Mutations in a minibinder against citrate lyase gamma chain

The target was the citrate lyase gamma chain from Gammaproteobacteria, possibly a single domain of it. The site was a mostly helical surface with neighboring loops, carrying both hydrophobic and charged side chains. All binding outcomes were computed from predicted structures, and neither was measured.

Target sequence: MKICESAVAGTLESSDLFVEVEPSETFSLWVSSSATQFRDAIEQHVRRELDKLNVTDGQWRVTDSGALDCIITARLQAAALRGANQQALPWEKFV

Starting minibinder, 90 residues: SERARRERARQELQEFYLLIANVAKKYAGKSEKEAAKLVKQLAKLGKKFLKAPDPSKAERKIRKLFKKNGVSKEIAKEAVKLLRKAKALQ

Folding the sequences together gives this model.
């Protein structure tokens, strides 16, 4: 899917992930985490999820505050769907 | 505006559905059938939460269903928080 709109998902609260994306033909990803030793693992997780969604564009910013893996996945999916202007609720496809 | 508020409510509910789908995939074992069943149960309880003037009974059932499936309290808290945000925007 292509990112055609600015989108956000999640929050900066403890145990959450805040995801921001801006439209851009050039892909970039910036990741920070409150637990800096986990930053690289979170970045790898984010890249895997974006690959599964066939997202290859956009300027992405991810701020982790200790999110569990399933929350990381859910926030990335929400941001990608919103950024691609796919407001239909395809949650059955992610089960 | 009313339309903007309804759209924000829809987005909060979308995040709830995405969260419960991913939780069900991870925690309902390896069966897609069992994961789909759990998602349907949680989705039904979410609707009851949104419709009820007092959502406490639906909230308790949601938390109990998560616990039964080995889901952490932190994830259950987040799921309920998304429903509370959606309900407040109705």
């Amino acid at each position: 899917m292509k990112i055609c709109e600015s989108a956000v998902a999640g929050t900066l609260e403890s145990s959450d992930l805040f995801v921001e994306v801006e439209p851009s033909e050039t892909f970039s990803l910036w990741v920070s985490s409150s637990a800096t030793q986990f930053r690289d693992a979170i970045e790898q997780h984010v890249r895997r999820e974006l690959d599964k969604l066939n997202v290859t564009d956009g300027q992405w910013r991810v701020t982790d505050s200790g999110a569990l893996d399933c929350i990381i996945t859910a926030r990335l999916q929400a941001a990608a769907l919103r950024g691609a202007n796919q407001q239909a609720l395809p949650w059955e496809k992610f089960v | 505006s009313e339309r903007a508020r309804r759209e924000r409510a829809r987005q909060e509910l979308q995040e709830f559905y995405l969260l419960i789908a991913n939780v069900a995939k991870k925690y309902a074992g390896k069966s897609e059938k069992e994961a789909a069943k759990l998602v349907k149960q949680l989705a039904k309880l979410g609707k009851k939460f949104l419709k009820a003037p007092d959502p406490s009974k639906a909230e308790r059932k949601i938390r109990k269903l998560f616990k039964k499936n080995g889901v952490s309290k932190e994830i259950a808290k987040e799921a309920v928080k998304l429903l509370r945000k959606a309900k407040a925007l109705q």

The binder's first helix supplied most of the starting interface, running past target Arg82, Trp91, Gln77 and Cys70. The second helix met target Trp91 and Val95, while the fourth reached target Leu68, Arg75 and Glu13. Each mutant was made from the best design so far, the incumbent, and compared with it.

The prediction for Lys85Arg placed it about level with the incumbent. In the binder's fourth helix, Lys85 had only grazed target Thr11. Arginine formed a salt bridge with target Glu13 but also came near the like charge of target Arg75, which lost its salt bridge with binder Glu78. These gains and losses may have canceled, and the mutation was not kept.

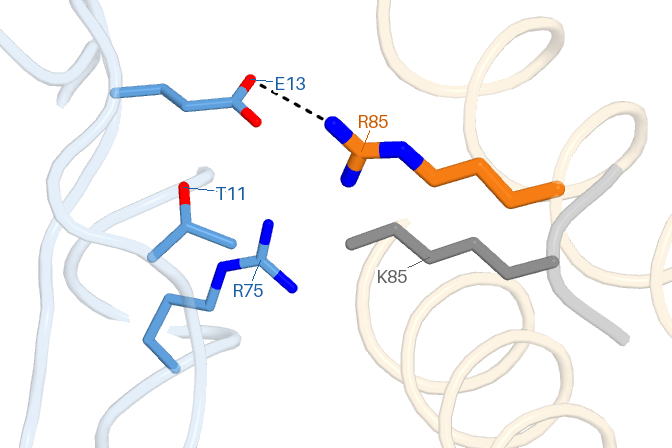
Lys85Arg, with the old side chain in gray, the new one in orange, and target Thr11, Glu13 and Arg75 in blue. These views use one predicted model apiece and draw its polar contacts as dashes; the text follows the consensus of the predictions, so the two can differ.

In models of the complex, the Glu15His mutant bound less favorably than the incumbent. Glu15, in the binder's first helix, had formed salt bridges with target Arg75 and Arg82 and rested against Ala78. The mutant could not be placed reliably, but a mostly neutral histidine would presumably be a poor partner for those arginines.

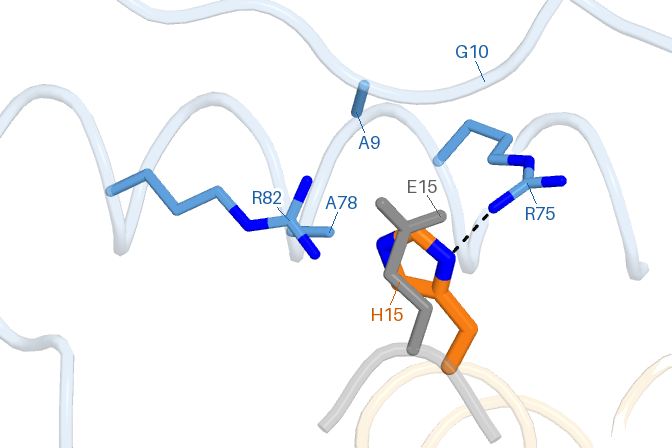
Glu15His with target Arg75, Ala78 and Arg82.

Incorporating Asn22Leu was predicted to reduce affinity greatly. Asn22, also in the first helix, had lain against target Thr73 and hydrogen-bonded to Gln77. Leucine is similar in size but cannot make that bond, a possible cause that remained uncertain because no dependable structure of the complex emerged.

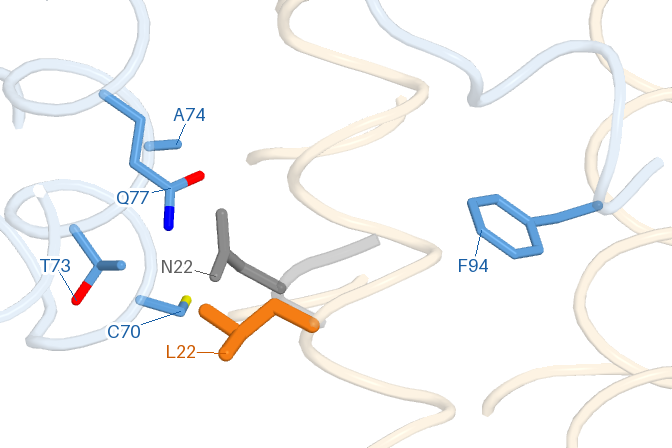
Asn22Leu with target Cys70, Thr73 and Gln77.

Relative to the incumbent, Glu78Asp seemed to strongly disfavor complex formation in the model. Glu78, in the binder's fourth helix, had paired with target Arg75 while lying near the negative charge of target Asp16. The mutant's binding geometry was unclear. Since aspartate keeps the charge, its shorter reach toward the arginine may have been the problem.

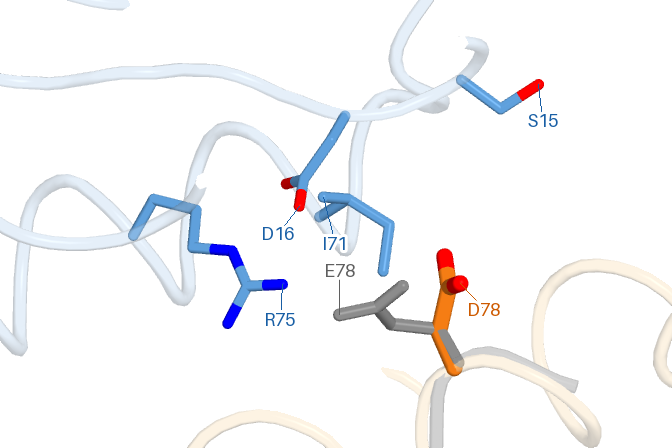
Glu78Asp with target Asp16, Ile71 and Arg75.

Applied to the incumbent, Leu19Val was computed to be roughly binding-neutral. Leu19 in the first helix had brushed target Cys70, Ile71 and Ala74. Valine settled against Ile71, and binder Glu15 and Leu18 gained packing with target Arg75 and Ala74, respectively. Either hydrophobic side chain appeared to suit this spot, and leucine stayed.

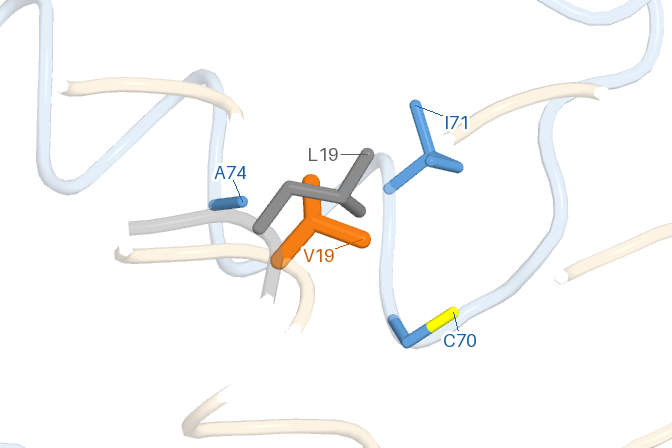
Leu19Val with target Cys70, Ile71 and Ala74.

Modeling Asn22Gln against the target placed it below the incumbent. Glutamine kept the amide that binder Asn22 had offered to target Gln77, but carried it one carbon farther out. No trustworthy arrangement was found, so the idea that this hydrogen bond needed the shorter side chain was only an inference.

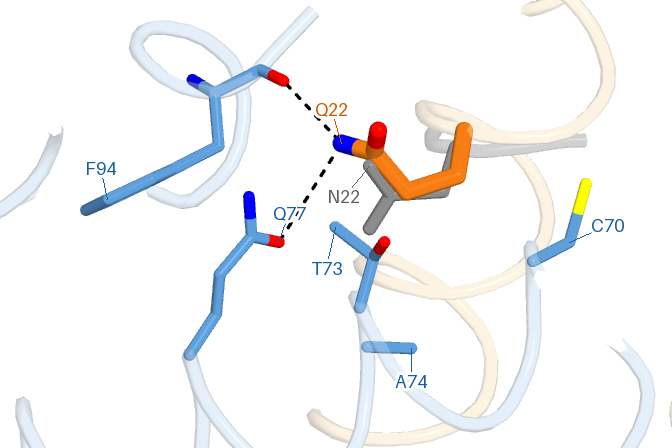
Asn22Gln with target Thr73, Ala74 and Gln77.

In the computed complex, the Leu18Met mutant bound far less favorably than the incumbent. Leu18 in the first helix had nestled among target Gln77, Ala78 and Phe94. The mutant's contacts could not be established. Methionine is also hydrophobic, which suggested that leucine's compact, branched shape mattered here.

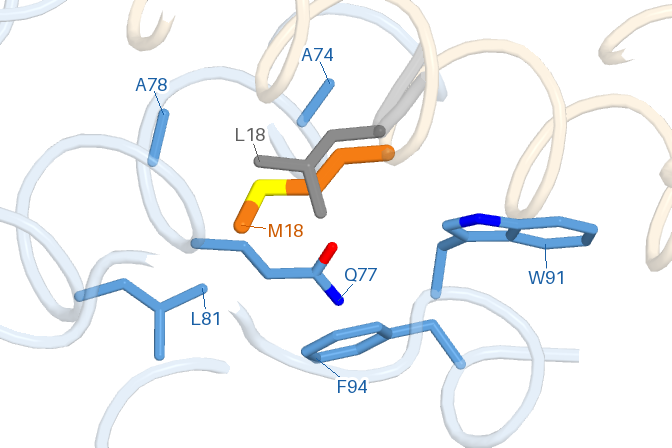
Leu18Met with target Gln77, Ala78, Leu81 and Phe94.

Incorporating Asn22His was expected to reduce affinity sharply. The model gave no clear placement to compare with the fit of binder Asn22 against target Thr73 and Gln77. Histidine can form hydrogen bonds, but its ring may have been too bulky or held its polar atoms at an unsuitable angle.

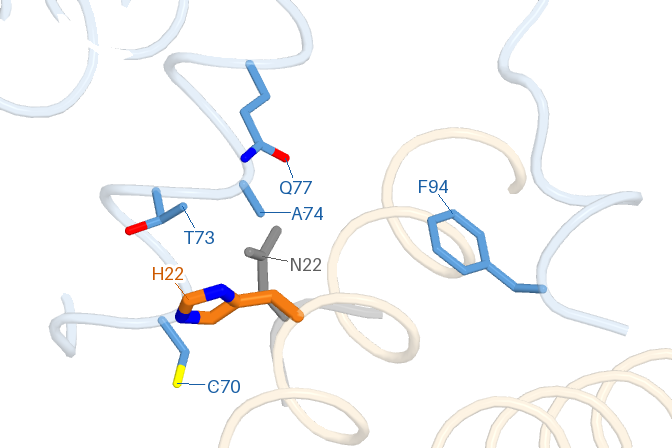
Asn22His with target Thr73, Gln77 and Phe94.

Relative to the incumbent, Val39Ala was predicted to strongly favor complex formation. In the binder's second helix, alanine touched target Trp91 and Val95, just as valine had. The gains were in the first helix, where Leu18 now met target Ala74, Leu19 met target Ile71, and Ile20 met target Trp91. Trimming the side chain probably let the binder sit closer to the target. This mutant became the incumbent.

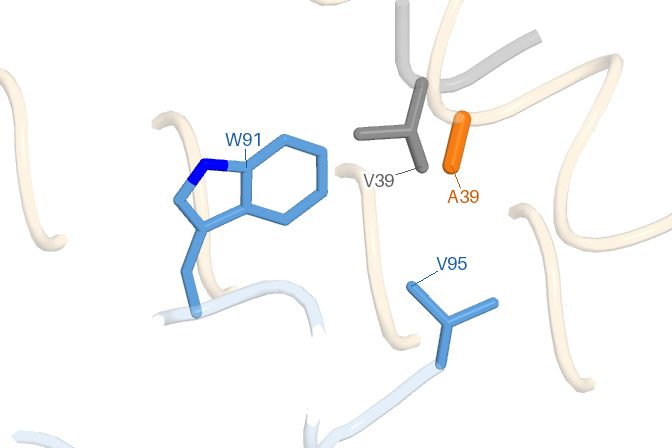
Val39Ala with target Trp91 and Val95.

Applied to the new incumbent, Tyr17Met heavily disfavored predicted binding. Tyr17 in the first helix had rested on target Trp91. Methionine kept that contact and also reached Phe94. Despite some gains elsewhere, binder Leu18, Leu19 and Ile20 lost their packing with target Phe94, Ile71 and Trp91, respectively. Replacing tyrosine may have unsettled the fit of the helix.

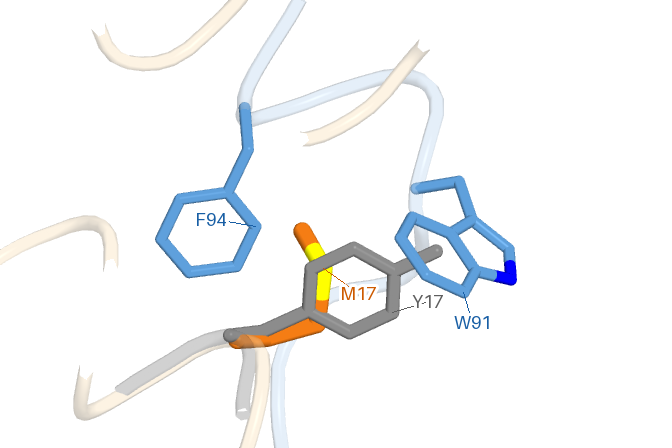
Tyr17Met with target Trp91 and Phe94.

The calculation for Gln14Glu put it below the incumbent. Gln14, in the incumbent's first helix, had hydrogen-bonded to target Arg82. Glutamate hardly reached that arginine despite its opposite charge, and a salt bridge between binder Lys26 and target Asp69 also disappeared. The neutral amide seemed to suit the position better.

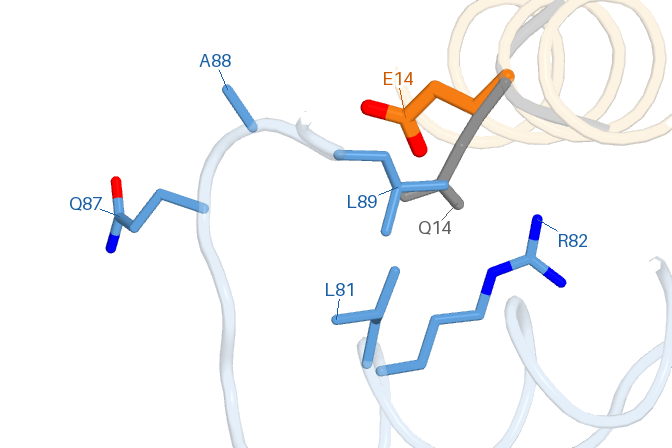
Gln14Glu with target Leu81, Arg82 and Gln87.

In the modeled complex, the Glu74Ile mutant bound more favorably than the incumbent. At this fourth-helix position, both side chains lay against target Leu68, but isoleucine plausibly gave it a better hydrophobic partner than a charged glutamate did. Binder Leu19 also gained contact with target Ala74. The mutation was carried forward alongside Val39Ala.

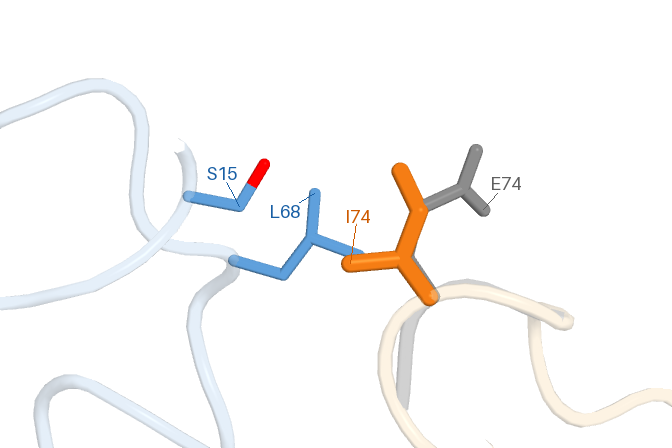
Glu74Ile with target Ser15 and Leu68.

Incorporating Tyr17Met into this double mutant was predicted to reduce affinity by a wide margin. Methionine again touched target Trp91 and Phe94, where tyrosine had touched Trp91. Binder Leu13, Phe16 and Leu50 came against that tryptophan while Ile20 and Ala21 left it, and binder Leu19 lost target Ile71. The new contacts apparently could not replace the original packing.

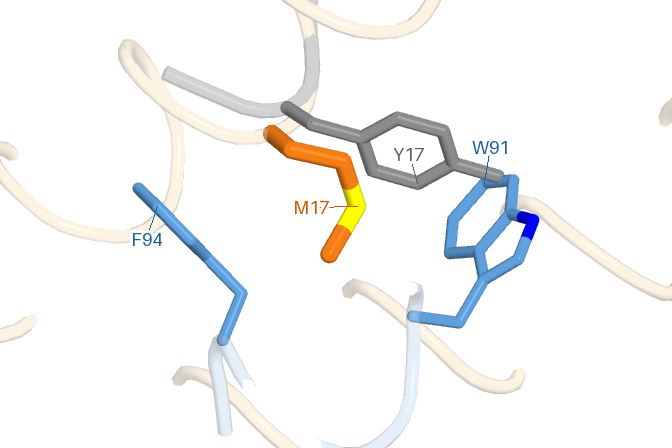
Tyr17Met beside target Trp91 and Phe94.

Relative to the incumbent, Asn22Leu seemed in the prediction to strongly disfavor complex formation. Binder Asn22 had by now added target Cys70 to its contacts with Thr73 and Gln77. Leucine again left the binding mode unresolved, suggesting that the two retained mutations had not eased the need for asparagine.

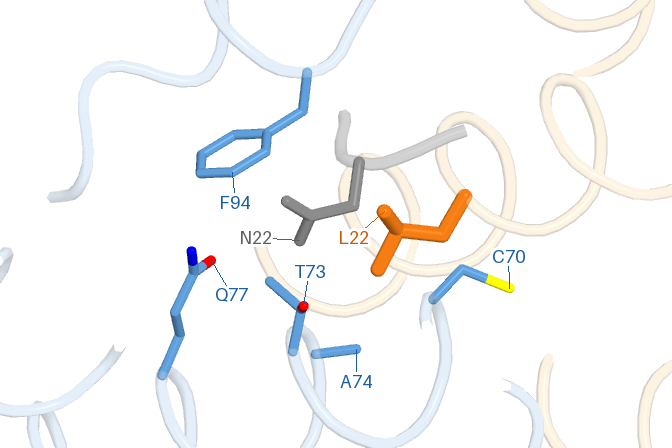
Asn22Leu beside target Cys70, Thr73 and Gln77.

Applied to the double mutant, Gln14Glu disfavored computed binding. This time glutamate did form a salt bridge with target Arg82 in place of glutamine's hydrogen bond. However, binder Leu18 lost its packing with target Ala74, as did binder Glu78 with target Ile71. Glutamate thus fell short with or without the salt bridge, perhaps because of losses elsewhere.

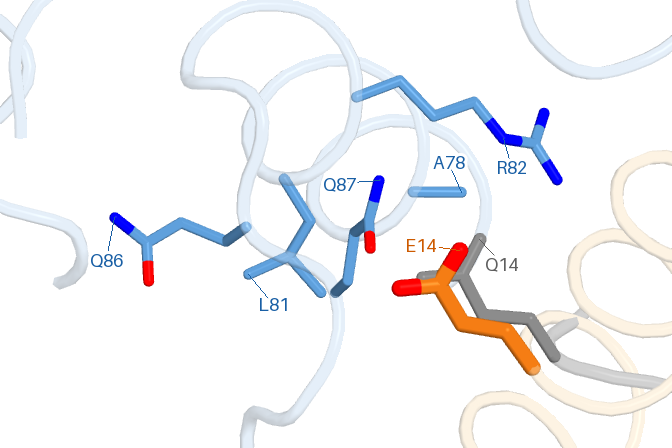
Gln14Glu with target Ala78, Arg82 and Gln86.

Modeling Gln14Ala against the target placed it below the incumbent. Alanine gave up the hydrogen bond to target Arg82 and touched target Leu89 instead. Binder Leu18 lost contact with target Ala74, and binder Asn22 with target Cys70. Every replacement of Gln14 cost contacts elsewhere, so glutamine may have helped hold the first helix in position.

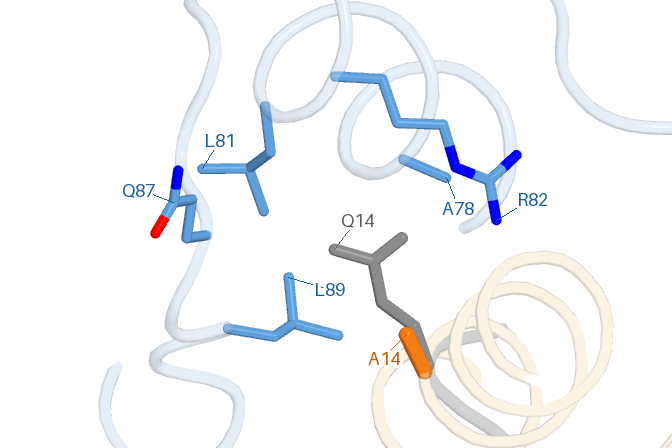
Gln14Ala with target Arg82, Gln87 and Leu89.

In the predicted complex, the Tyr17Phe mutant bound far less favorably than the incumbent. Phenylalanine rested on target Trp91 just as binder Tyr17 had, so the contacts did not explain the drop. The two side chains differ only by a hydroxyl, which implied that an aromatic ring alone was insufficient.

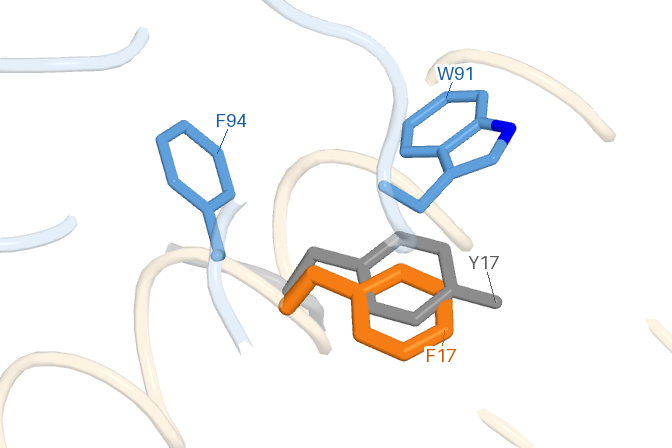
Tyr17Phe with target Trp91 and Phe94.

The best design overall carried Val39Ala and Glu74Ile. It was predicted to bind far better than the starting design, and its interface was modeled with confidence.

Final sequence: SERARRERARQELQEFYLLIANVAKKYAGKSEKEAAKLAKQLAKLGKKFLKAPDPSKAERKIRKLFKKNGVSKIIAKEAVKLLRKAKALQ

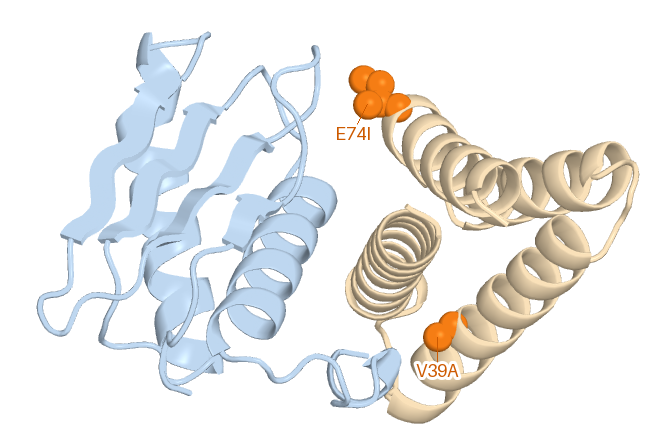
The final complex, with the target in pale blue, the binder in pale orange, and binder Ala39 and Ile74 as orange spheres.

For this target, the predictions favored a binder whose first helix carried the interface with closely fitted side chains. Its polar anchors were an acidic Glu15 for target Arg75 and Arg82, a neutral Gln14 for target Arg82, and the short amide of Asn22 for target Gln77. For packing, the models preferred Tyr17 against target Trp91 and a branched Leu18 against target Ala78 and Phe94, while position 19 accepted leucine or valine.

Beyond that helix, the predictions favored a small residue at binder position 39 beside target Trp91 and Val95, a hydrophobic one at 74 against target Leu68, and the full length of glutamate at 78 to reach target Arg75. They argued against replacing binder residues 14, 15, 17, 18, 22 and 78, even with close chemical relatives where those were tried, and showed no benefit from adding salt bridges at positions 14 or 85.